Mutating a nanobody against an HPt domain protein

The starting design is a nanobody that sits against the helices of an HPt domain-containing protein from Bacteroidota. Every structure and outcome here is a computed prediction, and none is an assay result.

Target: MNYNLSYLREISGGDELFVKNIVTEFVTNAPRFLDQINVATAKADWSLVRSLVHQFAPQLDFIGMNETRFLADQLEDLSKNTPDQDLASELAARIFADCKLVIENLKSDFQI

Starting nanobody: EVQLVESGGGLVQAGGSLRLSCVASGITLSELALAWYRQPPGNERDWVATIYKGFTAYADSVKGRFTVSRDNAKNTLYLQMNSLEPEDTATYYCWDISNDIWGQGTLVTVSS

Here is the predicted structure of the unmutated complex.
Amino acid sequence: MNYNLSYLREISGGDELFVKNIVTEFVTNAPRFLDQINVATAKADWSLVRSLVHQFAPQLDFIGMNETRFLADQLEDLSKNTPDQDLASELAARIFADCKLVIENLKSDFQI
Amino acid sequence: EVQLVESGGGLVQAGGSLRLSCVASGITLSELALAWYRQPPGNERDWVATIYKGFTAYADSVKGRFTVSRDNAKNTLYLQMNSLEPEDTATYYCWDISNDIWGQGTLVTVSS
Repeated sequence: MNYNLSYLREISGGDELFVKNIVTEFVTNAPRFLDQINVATAKADWSLVRSLVHQFAPQLDFIGMNETRFLADQLEDLSKNTPDQDLASELAARIFADCKLVIENLKSDFQI
Repeated sequence: EVQLVESGGGLVQAGGSLRLSCVASGITLSELALAWYRQPPGNERDWVATIYKGFTAYADSVKGRFTVSRDNAKNTLYLQMNSLEPEDTATYYCWDISNDIWGQGTLVTVSS
């Protein structure tokens, strides 16, 4: 799983301190979001799943995780329309796995 | 339903100050990535400043003169512009980066 910081550099004029700060925020906070999403999915609390995913998904764009952003959009849509606990759990697990790998790479590349 | 409305533009003499406001409705600005852009007459939009949480980045041409800030209680993004120069003449736009929503702009004219 790869990341791409081109977007983040574009919206900050290439300010590398700003970029590192946003990367650090993602690395630090994403595990908490992902745990909360997993717990809410297990409880079938679909309004909470929808809210958490909606709040988290823009961070995937900042990190350039486009395929994972697509999975997050699918989970949000599923939560709004036709909830399916097995499918939602599978999507949440894939999002978590993608983010875990990217977080490991970001920590290594940015020495966090 | 989500709207950003800029205000505070006007005519000001070189060396003067203005504070621009961008008031959001239909969305809460806290935790969003937000930016100011400006479009000089006859030119493309240029990035001015970005804020995400407590982190800020500025274009070189405005560093030390402009300050971006956010008042979460008023759901408002600000741009404090000091030591204005004729080259700062432009229409200023706020941009909700997280949701890709732009305001309609407010004109700043700096006379010599």

Numbering runs sequentially along each chain, without an antibody scheme. The nanobody's CDR2 covers target F18 and I22, CDR1 touches target F62, and CDR3 and framework W47 meet target I11. All mutations are in the nanobody, and the starting design is the first running best.

Q: In CDR2, F55 packs against target F18, N21, I22 and E25, and A57 against target S12, D15 and F18. CDR3's I97 touches target Y7 and I11. Are F55I, A57P and I97A together bad news for binding?

A: Yes, very bad news by prediction, and no reliable pose emerges. Shrinking two hydrophobic side chains while constraining the backbone with proline may cost too much.

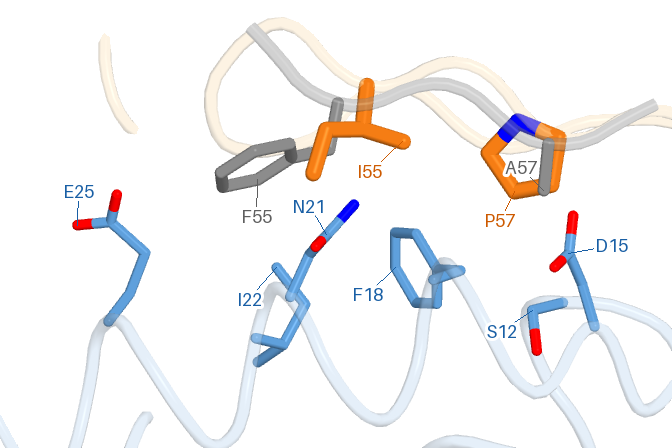
F55I and A57P near target F18 and I22, with old side chains gray, new ones orange and target residues blue. The close-ups each come from a single predicted structure, whose polar contacts are dashed; the text follows the consensus of the predictions, so the two can differ.

Q: CDR2's Y52 rests on target I22 and F62, F55 covers target F18, and CDR3's S98 grazes target P58 and F62. Does a design with Y52F, F55I and S98H keep, gain or lose binding?

A: It is predicted to keep it, and the running best stays. F52 adds target E25 and Q59, and H98 hydrogen-bonds to target H54, but I55 loses target E25 and I97 loses target I11. These changes may cancel.

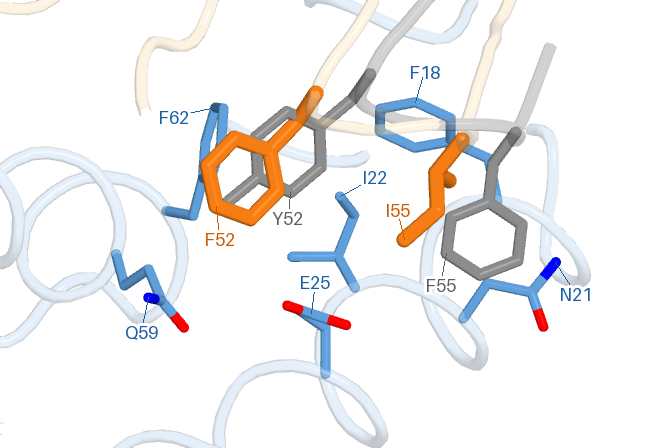
F55I and Y52F beside target F18, I22 and F62.

Q: In CDR2, T50 hydrogen-bonds to the backbone of target I11 and touches target F18, while K53 forms a salt bridge with target E25. Do T50W and K53H make a stronger binder?

A: No, a far weaker one in the model, with no dependable pose. Tryptophan may not fit threonine's space, and mostly neutral histidine is a poor salt-bridge partner.

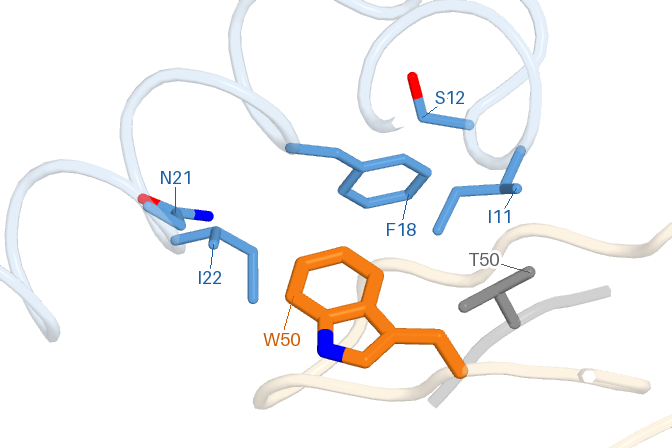
T50W beside target I11 and F18.

Q: The rings of Y52 and F55 both lie on target I22. Are Y52I and F55K bad news?

A: Yes, predicted binding falls. I52 touches target F18, I22 and F62, while K55 keeps target F18, N21 and I22 but loses E25. Lysine's charge probably suits this largely oily patch poorly, though either mutation could be responsible.

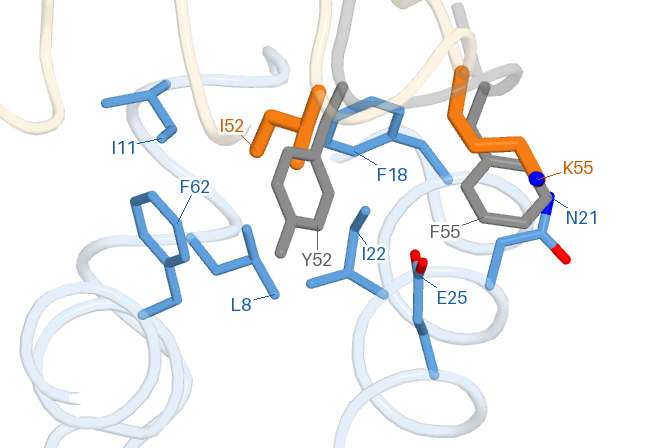
Y52I and F55K near target F18, I22 and F62.

Q: Y52 touches target I22 and F62, I97 touches target Y7 and I11, and S98 skims target P58. What happens to binding with Y52R, I97R and S98F?

A: A large loss is expected, and the pose is uncertain. Two arginines would bring charge onto hydrophobic surface, where shedding their water is costly.

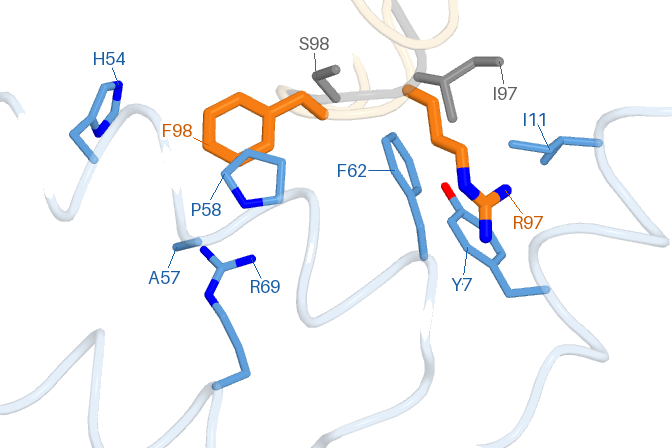
I97R and S98F, laid onto the earlier pose, near target Y7, I11 and P58.

Q: T50 bonds to target I11, F55 covers target F18 and I22, and S98 makes little contact. Is a design with T50G, F55L and S98G stronger?

A: No, it is predicted to be far weaker and finds no convincing pose. Losing threonine's hydroxyl and adding two flexible glycines may loosen the binding surface.

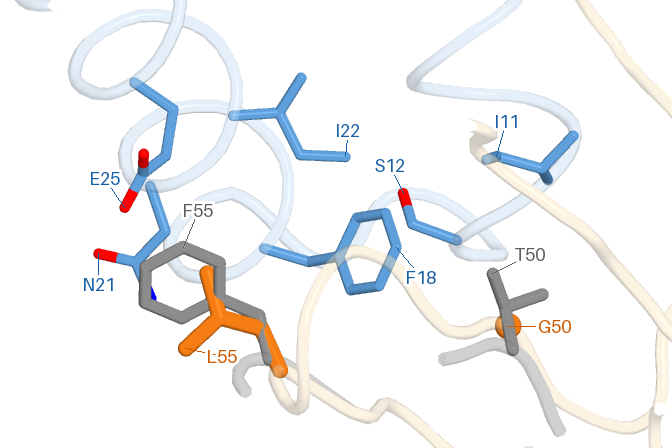
F55L and T50G near target I11, F18 and I22.

Q: Y52 sits on target I22 and F62, and K53 pairs with target E25. Are Y52F and K53L bad news?

A: No, they bring a large predicted gain, and this design becomes the running best. F52 adds target P58 and Q59, while L53 packs against target I22, E25 and Q59. Nearby, E31 reaches target Q55 and I97 reaches target F62. Broader nonpolar packing seems to outweigh the salt bridge, though neither mutation is tried alone.

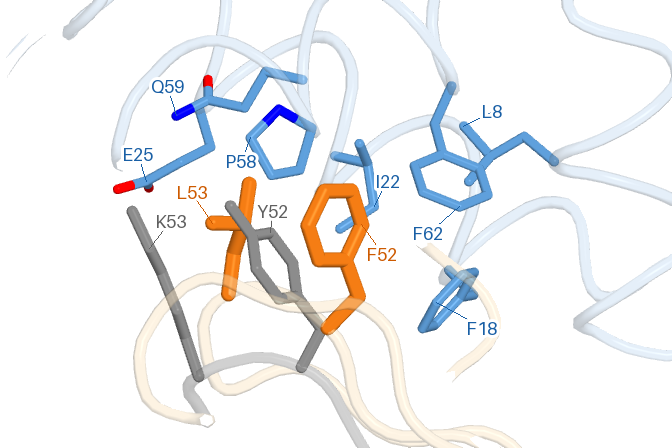
Y52F and K53L among target I22, E25, Q59 and F62.

Q: CDR1's E31 touches target Q55, T50 bonds to target I11, and S98 grazes target P58, D61 and F62. Do E31D, T50D and S98N keep, gain or lose binding?

A: They are expected to lose a great deal, leaving no trustworthy pose. One suspect is D50, since a carboxylate normally cannot donate a hydrogen bond to a backbone carbonyl.

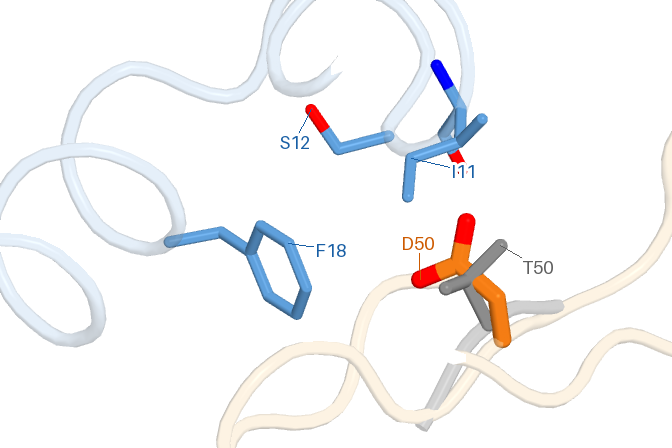
T50D, laid onto the earlier pose, beside target I11, S12 and F18.

Q: E31 meets target Q55, CDR2's T56 brushes target D15 and F18, and S98 skims target P58, D61 and F62. Do E31G, T56A and S98D make a stronger binder?

A: Yes, stronger by prediction, and all three carry forward in the new running best. D98 packs on target P58 and forms a salt bridge with target R69, despite the like charge of nearby target D61. G31 and A56 make little contact, but T28's backbone now hydrogen-bonds to target H54, and S30 to target Q55. Glycine may let CDR1 settle closer.

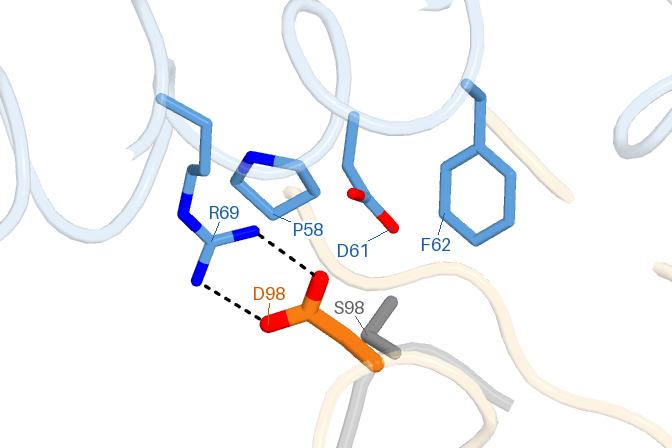
S98D near target P58, D61 and R69.

Q: G31 lies lightly against target Q55 and P58, and D98 pairs with target R69. Are the reversions G31E and D98S bad news?

A: Yes, modelled binding drops. E31 touches target Q55 again, but the salt bridge and both CDR1 hydrogen bonds vanish. Since A56 remains, the earlier gain probably depends on G31, D98 or both.

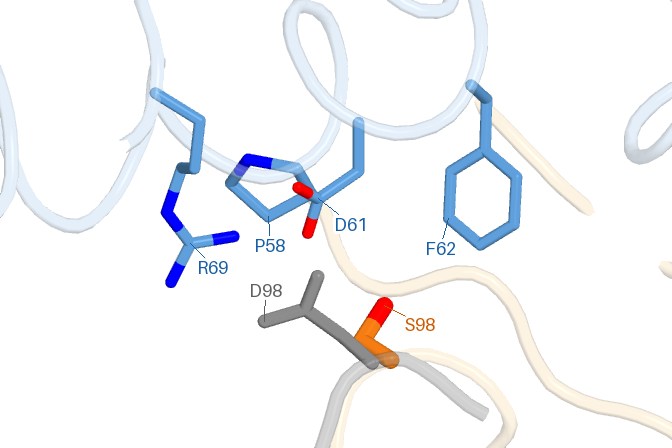
D98S near target P58, D61 and R69.

Q: CDR1's A33 packs against target F62, and A56 just reaches target F18. How does binding fare with A33M and A56T?

A: A large loss is predicted. M33 adds target L8, I11, F18 and I22, and T56 makes little contact, but both CDR1 hydrogen bonds disappear. Methionine's bulk may shift the nanobody, so added contacts need not mean a better fit.

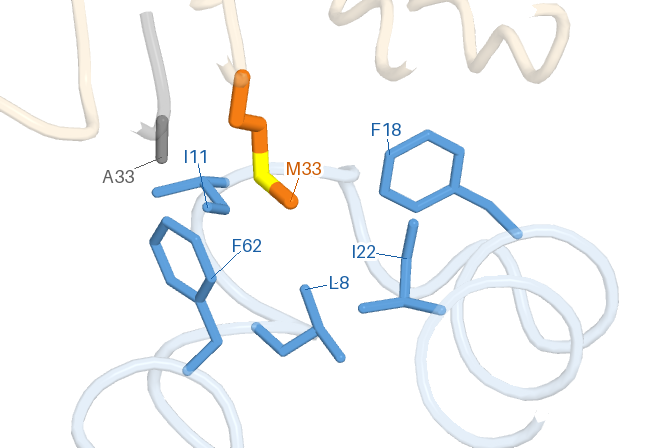
A33M among target L8, I11, F18, I22 and F62.

Q: F52 touches target F18, I22, P58, Q59 and F62, F55 covers target F18, N21 and I22, and CDR3's W95 grazes target Y7. Is a design with F52R, F55D and W95N stronger?

A: No, far weaker in the model, without a credible pose. Replacing three aromatic side chains with charged or polar ones likely dismantles the hydrophobic packing.

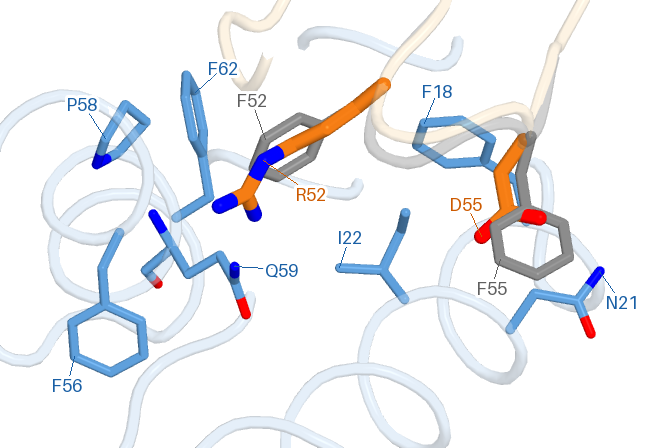
F52R and F55D, laid onto the earlier pose, near target F18, I22 and F62.

Q: F52 spans target F18 to F62, A57 sits against target S12, D15 and F18, and D98 pairs with target R69. Are F52L, A57M and D98N bad news?

A: Yes, predicted binding drops steeply and the pose is unresolved. Leucine may underfill its site, methionine may crowd its own, and asparagine cannot form a salt bridge.

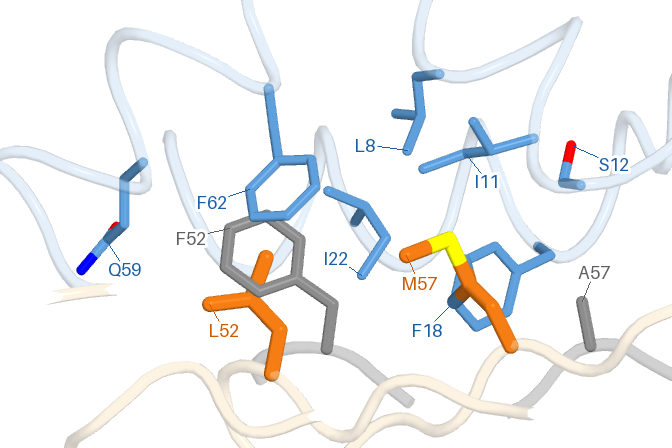
F52L and A57M near target S12, F18 and F62.

Q: CDR1's I27 rests on target H54, G31 grazes target Q55 and P58, and T50 bonds to target I11. Do I27H, G31W and T50W keep, gain or lose binding?

A: They are expected to lose heavily, with no reliable pose. Two tryptophans may be too bulky for sites occupied by small residues.

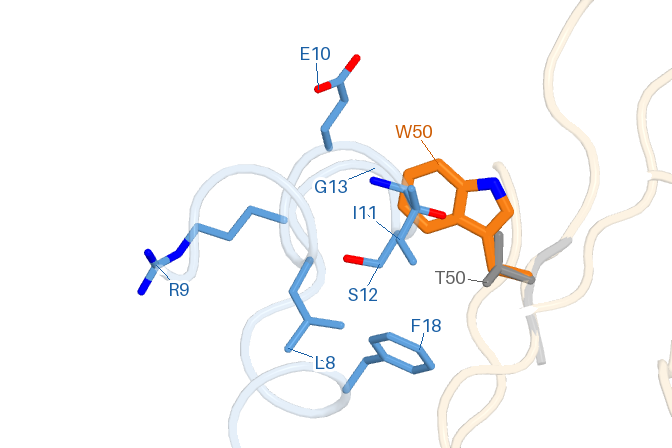
T50W, laid onto the earlier pose, near target I11, S12 and F18.

Q: L53 packs against target I22, E25 and Q59, F55 covers target F18, N21 and I22, and A56 skims target F18. Do L53K, F55Y and A56T make a stronger binder?

A: No, a far weaker one by prediction. K53 regains its salt bridge and Y55 hydrogen-bonds to target E25, but both leave target I22, and the CDR1 hydrogen bonds are lost. The new polar contacts apparently do not repay those losses.

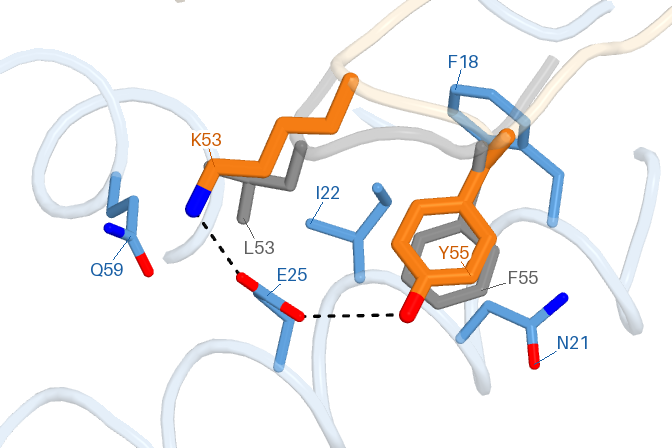
F55Y and L53K near target I22 and E25.

Q: A33 touches target F62, F55 lies on target F18, N21 and I22, and D98 pairs with target R69. Are A33M, F55Y and D98N bad news?

A: Yes, predicted binding is far worse. M33 adds target L8, I11 and I22, Y55 trades target I22 for a hydrogen bond to target E25, and N98 loses the salt bridge. Both CDR1 hydrogen bonds go too, perhaps because the nanobody shifts.

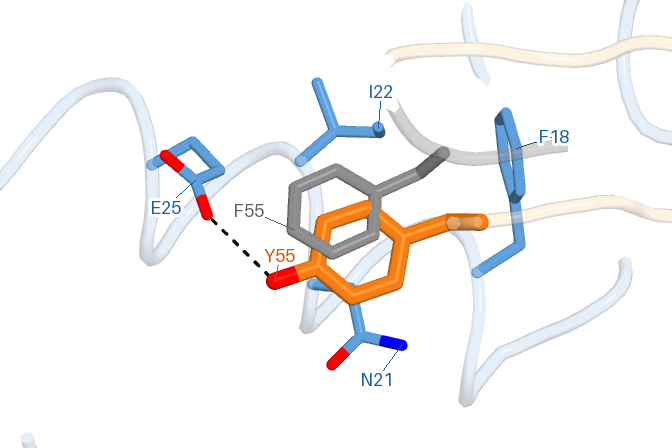
F55Y beside target F18, N21, I22 and E25.

The overall best design carries E31G, Y52F, K53L, T56A and S98D. It is predicted to bind far better than the start, with a confidently modelled interface.

Final nanobody: EVQLVESGGGLVQAGGSLRLSCVASGITLSGLALAWYRQPPGNERDWVATIFLGFAAYADSVKGRFTVSRDNAKNTLYLQMNSLEPEDTATYYCWDIDNDIWGQGTLVTVSS

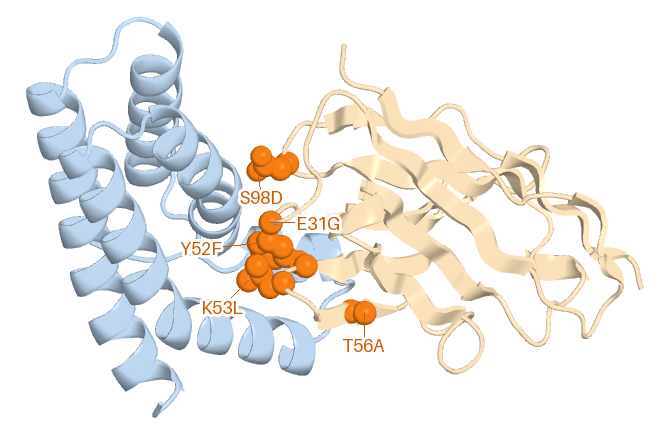
The final complex, with the target pale blue, the nanobody pale orange and mutated side chains as orange spheres.

The predictions favor hydrophobic cover for target F18, I22 and F62, supplied by nanobody F52, L53 and F55, with I97 against target Y7 and I11. Around this core, they favor T50 hydrogen-bonding to the backbone of target I11, an acidic residue at 98 facing target R69, and a CDR1 with G31 whose T28 and S30 bond to target H54 and Q55. Small alanines appear to suit nanobody positions 33 and 57.

They disfavor charge at nanobody positions 52, 55 and 97, bulk at 33, replacing T50, and trading packing on target I22 for polar bonds to target E25. Because mutations always come in groups, each single-position preference remains an inference.